# Antibody substitutions against a staphylococcal CHAP domain-containing protein

Target, a CHAP domain-containing protein from Staphylococcus: MKYNTYAKGQCTYYVFDRVKEDHHLISNQWGDAKYWANKAKKQGYTVNENPTKGSILHYPKGKHGHVAYVEQVNNDGSLIVSDMNFRKPYEITTRFVDVYQVDQFNYIHPKSNTDMT

Starting antibody Fv, numbered sequentially along each chain: VH: EVQLQESGPSLVKPSQTLSLTCSVTGDSIKKYYWSWIRKFPGNKLEYMGYIKRKGGTYYHPSLKSRISITRDTSKNQYYLQLNSVTTEDTATYYCARNSGGYWGQGTSVTVSS VL: DIVLTQSPATLSVTPGDSVSLSCRASQSITNNLHWYQQKSHESPRLLIKYTQFLESGIPSRFSGSGSGTDFTLSINSVETEDFGMYFCQQSYNDPYTFGGGTKLEIK

A model of the two together, with the target as the first chain:
């Protein structure tokens, strides 16, 4: 059983909940967003340059980094993502990611929630 | 800034092949999908087809027997070839990047004997 | 082919009016609906992509909404530069298709 330990109002908090709503699993102990890709790799998660619906867009740069949930992969390879604290804490945004920008990020692929609830 | 410019003949005779070039500056054509769209008299738009980032193509089924879209990545250009034209192919032809809203200025093509 | 039906065919308004343009799809296209403006002697200009996302450089008086089969382009307080043709276009399935257009004209 995992509960959300990330700070409310932050991108990590939002993405953890969004992944859980999609019946998938990520750690509640990866810390700041900038660390998520490396922490996920060490725990056997797939991290690559290939976005899929339900994967996590990972941006490691800046003071804390940023994560977003991939809501949709468009036919041309562009994305629609959702995140929190892209502009300000607690604000949820839905954003378009141009196909050129897609290649600038890595994507963390959550594991299926296999507890078969 | 990304810019697209169509070039080619403005007049083509029936049964001939229409050939157009789109010259792209400001970005590499390998990064996006690139389209040909035409506008008929009467303001009807038709999405003719596109070339994908890795060179695969898609064509409108009504044109599939006579259309070809190709590219030359070294010249940063892509091309339209439409065979066996009739007067019903008279239109303004646009090249466009499939995403991001970049269009050429358009080139008017009349098919007439 | 997915048919997009735009209504009305012509909309006559005075600058400052707020208007809505309709686009209906013959089947669900989820949010894969885009809006273009075309003025006389110009290339089409992308306004809205994927139902709701405003293209860079487009004034905030333009907005898009809808899902599935019913979509709306809204212009809040029409300006004189907004008159022209408006087209919807879907990218859900090949072939991509355009609507027949709505002409926005000065009353």
């Amino acid at each position: 059983m995992k509960y959300n330990t990330y700070a409310k109002g932050q991108c990590t908090y939002y993405v953890f909940d969004r992944v859980k709503e999609d019946h998938h699993l990520i750690s509640n102990q990866w810390g700041d967003a900038k660390y998520w890709a490396n922490k996920a790799k060490k725990q056997g998660y797939t991290v690559n340059e290939n976005p899929t619906k339900g994967s996590i867009l990972h941006y490691p740069k800046g003071k804390h980094g940023h994560v977003a949930y991939v809501e949709q992969v468009n036919n041309d390879g562009s994305l629609i993502v959702s995140d929190m604290n892209f502009r300000k804490p607690y604000e949820i945004t839905t954003r378009f990611v141009d196909v050129y920008q897609v290649d600038q990020f890595n994507y963390i692929h959550p594991k299926s929630n296999t507890d078969m609830t | 800034e990304v810019q697209l410019q169509e070039s080619g003949p403005s007049l083509v005779k029936p049964s001939q092949t229409l050939s157009l070039t789109c010259s792209v500056t400001g970005d590499s054509i390998k990064k996006y999908y690139w389209s040909w769209i035409r506008k008929f008299p009467g303001n009807k738009l038709e999405y003719m087809g596109y070339i994908k980032r890795k060179g695969g193509t898609y064509y409108h089924p009504s044109l599939k027997s006579r259309i070809s879209i190709t590219r030359d990545t070294s010249k940063n250009q892509y091309y339209l070839q439409l065979n066996s034209v009739t007067t019903e192919d008279t239109a303004t032809y646009y090249c466009a990047r499939n995403s991001g809203g970049y269009w050429g200025q358009g080139t008017s093509v009349t098919v007439s004997s | 082919d997915i048919v997009l039906t735009q209504s009305p065919a012509t909309l006559s308004v005075t600058p400052g009016d707020s208007v809505s343009l309709s686009c209906r799809a013959s089947q669900s296209i989820t949010n894969n609906l885009h809006w273009y403006q075309q003025k006389s002697h110009e290339s089409p200009r992308l306004l809205i992509k994927y139902t709701q996302f405003l293209e860079s450089g487009i004034p905030s008086r333009f907005s898009g909404s809808g899902s599935g089969t019913d979509f709306t382009l809204s212009i809040n307080s029409v300006e004189t530069e907004d008159f022209g043709m408006y087209f919807c276009q879907q990218s859900y399935n090949d072939p991509y298709t355009f609507g027949g257009g709505t002409k926005l004209e000065i009353k």

All structures and binding outcomes here are computational predictions, not assay results.

## Light S91I

Light S91I, in CDR-L3, was predicted to make no real difference. The serine's backbone had hydrogen-bonded to target N75, whereas isoleucine only grazed that residue, suggesting that the bond mattered little. The starting design remained the parent.

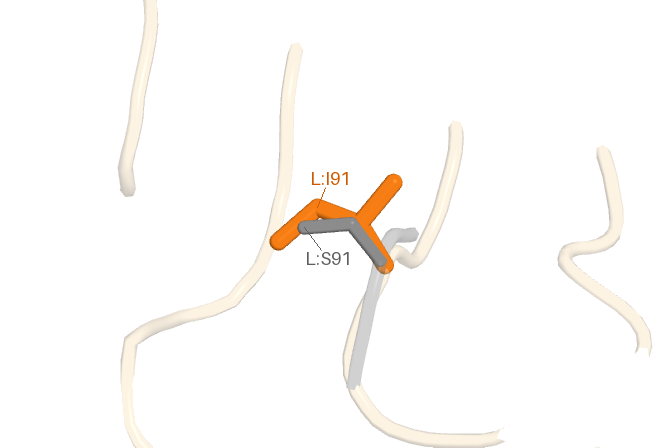
Light S91I, with no target residue near enough to draw; close-ups show old side chains in gray, new ones in orange and target residues in blue. Here and below, any dashes link polar atoms that lie close in one sampled model; the description keeps to bonds found in a majority of the models.

## Heavy D27R and Y33N

Predicted affinity improved after heavy D27R and Y33N, both in CDR-H1. The aspartate had made no lasting contact, but the longer arginine lay against target Y100. Asparagine gave up the tyrosine's packing on target D76, only brushing it and N75. Heavy V2 and R97 also met Y100, and R97 formed a salt bridge with target D98. This mutant became the parent.

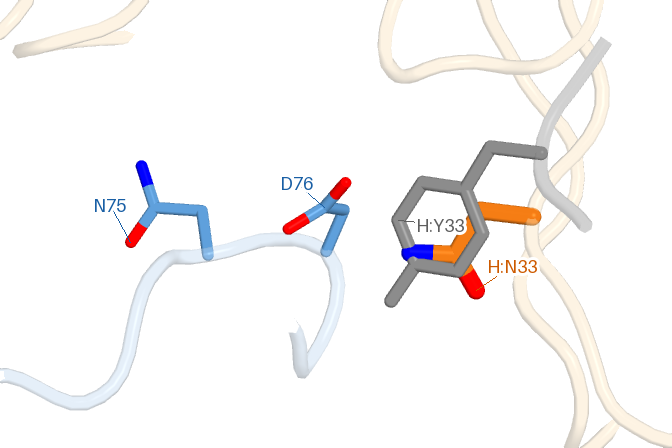
Heavy Y33N beside target N75 and D76.

## Heavy Y32D

Heavy Y32D likely left complex formation unaffected. The tyrosine had rested on V99 and Y100 in a target helix, while aspartate scarcely reached V99. Heavy V2, R97 and Y102 also lost Y100. The contacts do not explain why these losses were tolerated. The parent was kept.

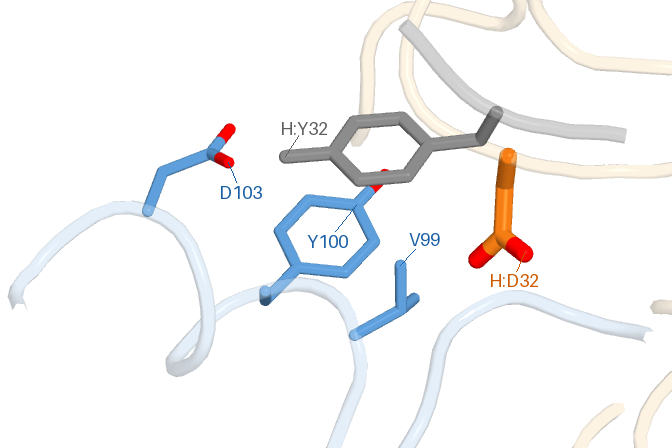
Heavy Y32D with target V99, Y100 and D103.

## Heavy R27T and light N31R

With heavy R27T and light N31R, modelled binding came out weaker than the parent's. The short threonine lost target Y100, as did heavy V2, R97 and Y102. In CDR-L1, arginine replaced a hydrogen bond to target Q72 with packing on Q72 and I80. New hydrogen bonds from light N32 to Q72 and light Y96 to target N75 apparently did not compensate. Neither substitution was kept.

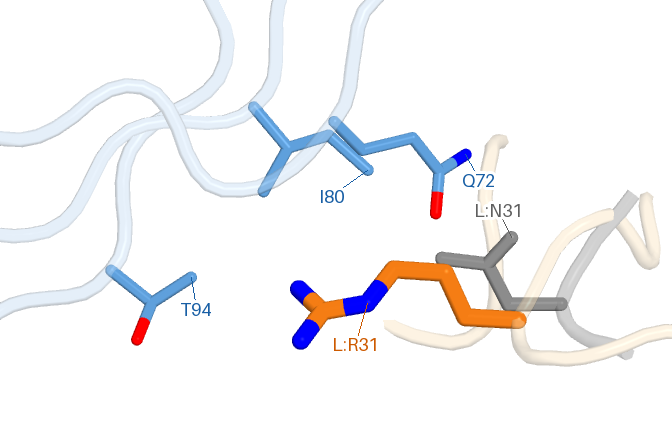
Light N31R with target Q72, I80 and T94.

## Heavy Y32I and light F53D

The prediction for heavy Y32I with light F53D was much worse, and no reliable pose emerged. Heavy Y32 had contacted target V99 and Y100, while light F53, in CDR-L2, had covered target strand residues I80, T94, R95 and F96. A charged aspartate plausibly suited that largely nonpolar patch poorly, though the two effects could not be separated. The parent stayed.

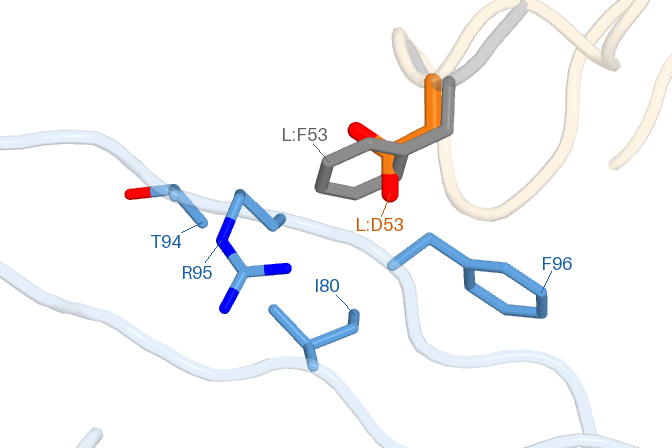
Light F53D, overlaid on the earlier design's pose, with target I80, T94, R95 and F96.

## Heavy N33Y

Computed affinity was essentially unchanged after heavy N33Y. The restored tyrosine, like the asparagine, only skimmed target N75 and D76. This reversion pointed to heavy D27R as the source of the earlier gain. The parent retained asparagine.

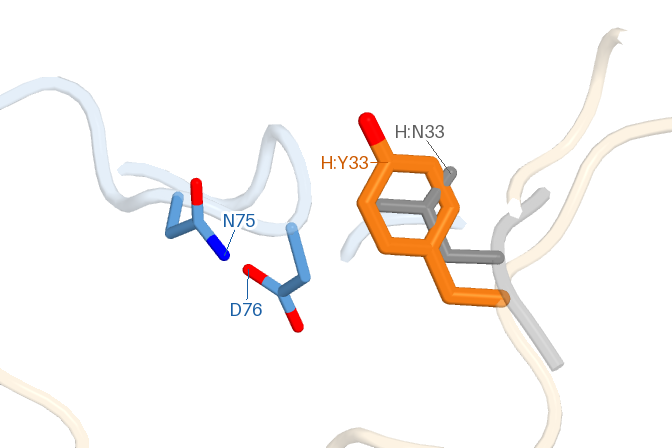
Heavy N33Y beside target N75 and D76.

## Heavy Y32T

Heavy Y32T likely favored complex formation. Threonine kept the contact with target V99, gave up Y100 and hydrogen-bonded to the backbone of target D76. Heavy R53 gained bonds to the N75 and D76 backbone, and heavy K31 met Y100 as heavy V2, R97 and Y102 left it. With both a hydroxyl and a methyl, threonine may have served the polar loop and the nonpolar valine together, as aspartate could not. This mutant became the parent.

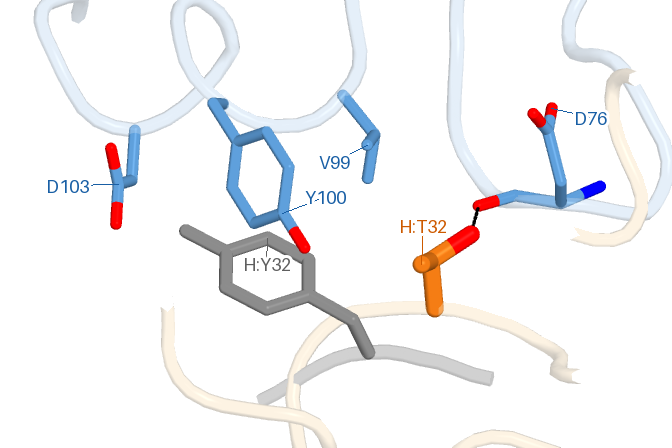
Heavy Y32T with target D76, V99, Y100 and D103.

## Light Y50Q and F53N

With light Y50Q and F53N, predicted binding came out far weaker than the parent's, with no dependable pose. Light Y50 had lain on target N74, I80 and F96, sharing the last two with light F53. Polar amides probably could not replace the two broad rings. Both substitutions were dropped.

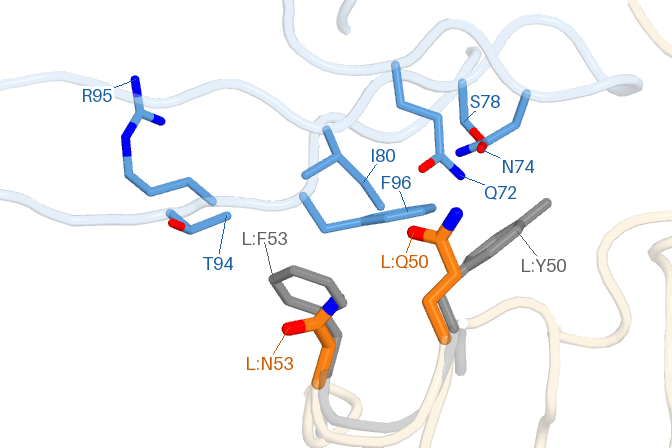
Light Y50Q and F53N, overlaid on the earlier design's pose, with target Q72, N74, S78, I80 and T94–F96.

## Heavy R53K and light N32H

Heavy R53K with light N32H was predicted to bind better. In CDR-H2, lysine lost the arginine's bonds to the backbone of target N75 and D76. Histidine lightly touched target Q72 and N74, where asparagine had made no stable contact. Heavy V2 and R97 returned to target Y100, which may have helped, but the direct contacts did not explain the gain. Both substitutions entered the new parent.

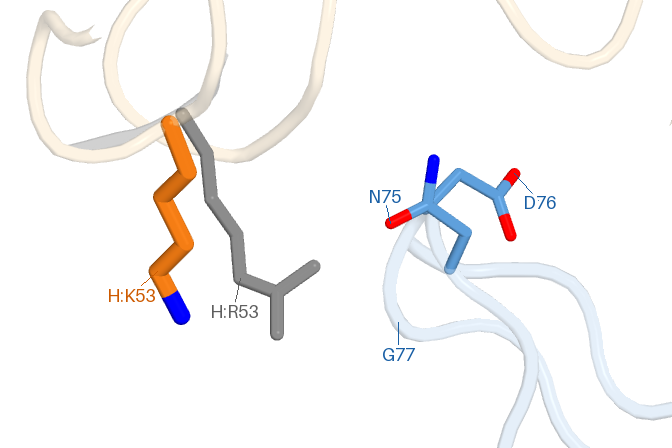
Heavy R53K near target N75, D76 and G77.

## Heavy R27K

Predicted affinity after heavy R27K was about the same. Lysine lay against target Y100 just as arginine had, suggesting that either long, positively charged side chain suited the ring. The parent kept arginine.

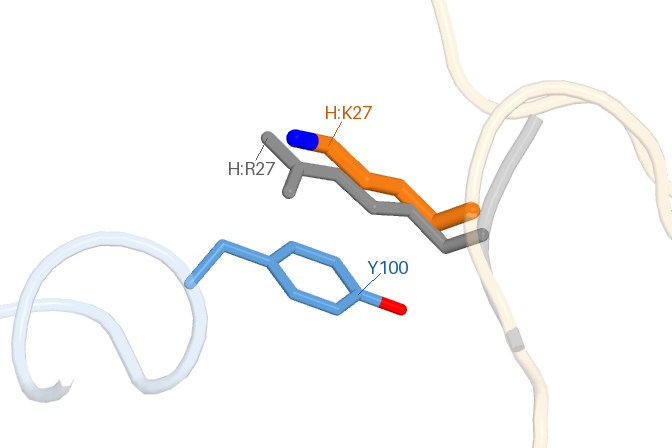
Heavy R27K beside target Y100.

## Heavy N33G and light Y50F

Heavy N33G with light Y50F likely disfavored complex formation strongly. Glycine removed the hydrogen bond that heavy N33 made in this parent to the backbone of target N75. Heavy T32 also lost its bond to target D76 and gained contact with Y100. Phenylalanine preserved the packing on target N74, I80 and F96. The lost loop bonds were a plausible cause, though the missing tyrosine hydroxyl could also have mattered. The mutant was set aside.

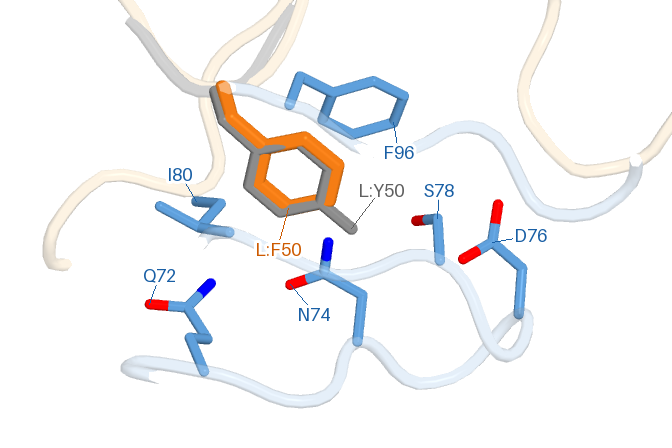
Light Y50F with target Q72, N74, D76, S78, I80 and F96.

## Light F53M

With light F53M, computed binding came out far weaker than the parent's. Methionine still reached target I80, T94, R95 and F96, while at target Y100, heavy V2 lost contact and the heavy S28 backbone gained a hydrogen bond. Touching the same residues was apparently not enough: the patch seemed to need a flat, rigid, nonpolar ring. Phenylalanine was retained.

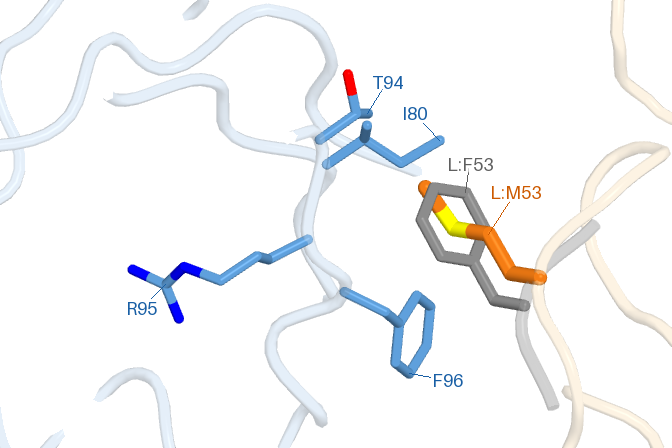
Light F53M against target I80, T94, R95 and F96.

## Light K49M and Y50Q

The prediction for light K49M with Y50Q was much worse, and the mutant had no trustworthy pose. Light K49, a framework residue, had leaned on target F96 alongside light Y50. Losing the lysine's charge, the tyrosine's ring or both may have undermined that contact. The parent stood.

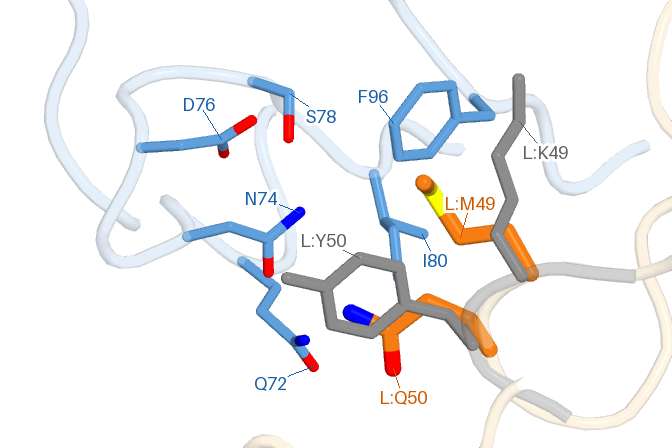
Light Y50Q and K49M, overlaid on the earlier design's pose, with target Q72, N74, D76, S78, I80 and F96.

## Heavy R97K and light F53V

Modelled affinity fell sharply after heavy R97K and light F53V, and the pose became uncertain. In CDR-H3, arginine had paired with target D98 and packed on Y100; lysine kept the charge but lacked the flat guanidinium. Valine was probably too small to cover target I80 and T94–F96 as phenylalanine had. Either could have been responsible, and neither was kept.

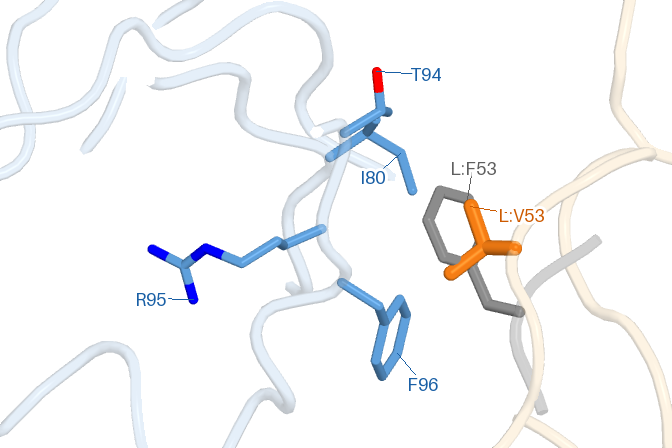
Light F53V with target I80, T94, R95 and F96.

## Light Y50R and F53H

Light Y50R with F53H likely disfavored complex formation heavily, and no convincing pose was found. Arginine brought a charge, and histidine a smaller, more polar ring, to the positions that had covered target I80 and F96. Keeping bulk alone apparently did not satisfy this patch. The parent was unchanged.

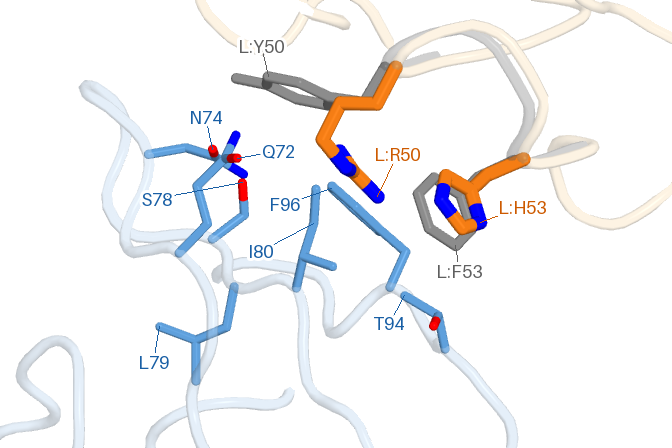
Light Y50R and F53H, overlaid on the earlier design's pose, with target Q72, N74, S78, L79, I80, T94 and F96.

## Heavy T32H

With heavy T32H, predicted binding came out far weaker than the parent's. Histidine packed on target Y100 but gave up V99 and the bond to the D76 backbone. Heavy V2 and R97 lost Y100, and heavy K31 lost its salt bridge with target D103. Like the original tyrosine, this ring seemed a poorer fit than threonine, which was retained.

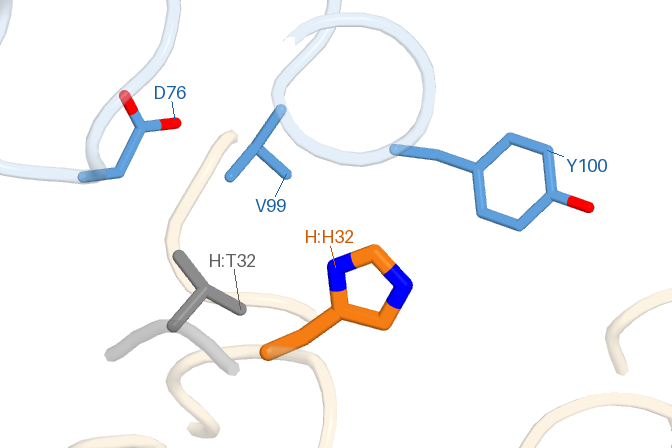
Heavy T32H with target D76, V99 and Y100.

## Light N31F and Y96R

Light N31F with Y96R was predicted to bind much worse, with no settled pose. Light N31 had hydrogen-bonded to target Q72, and light Y96, in CDR-L3, to target N75. Phenylalanine could not supply the first bond, and arginine's different shape may have disrupted the second. Neither substitution was kept.

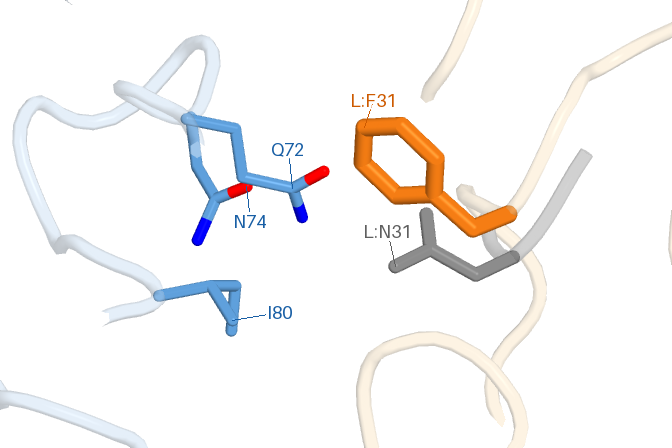
Light N31F with target Q72, N74 and I80.

## The final design

The best design carried heavy D27R, Y32T, Y33N and R53K with light N32H. It had a confidently modelled interface and was predicted to bind far better than the starting antibody.

Final sequence: VH: EVQLQESGPSLVKPSQTLSLTCSVTGRSIKKTNWSWIRKFPGNKLEYMGYIKKKGGTYYHPSLKSRISITRDTSKNQYYLQLNSVTTEDTATYYCARNSGGYWGQGTSVTVSS VL: DIVLTQSPATLSVTPGDSVSLSCRASQSITNHLHWYQQKSHESPRLLIKYTQFLESGIPSRFSGSGSGTDFTLSINSVETEDFGMYFCQQSYNDPYTFGGGTKLEIK

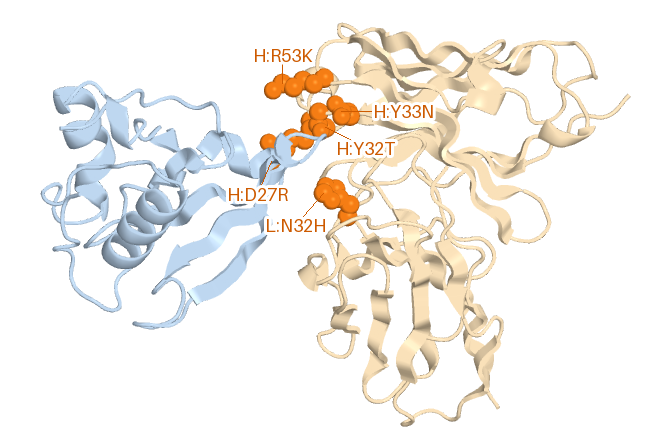
The final complex, with the target pale blue, the antibody pale orange and side chains that differ from the start as orange spheres.

## What the target wants

On the target's strands around I80 and F96, the predictions favored light F53 and Y50, flanked by light K49. The case for phenylalanine was clearest, since even methionine fell far short; the other two were never changed alone.

Around target Y100, they favored arginine or lysine at heavy 27, supported by heavy V2 and R97. Heavy R97 and K31 supplied positive partners for target D98 and D103.

At the target's N75–D76 loop, they favored small, hydrogen-bonding threonine at heavy 32. Heavy N33, heavy Y50 and light Y96 bonded to N75, and light N31 to nearby Q72.

The predictions argued against polar or smaller replacements for the two CDR-L2 rings, a ring in place of heavy T32, a short side chain at heavy 27, and combinations that removed the hydrogen bonds to target Q72 and N75.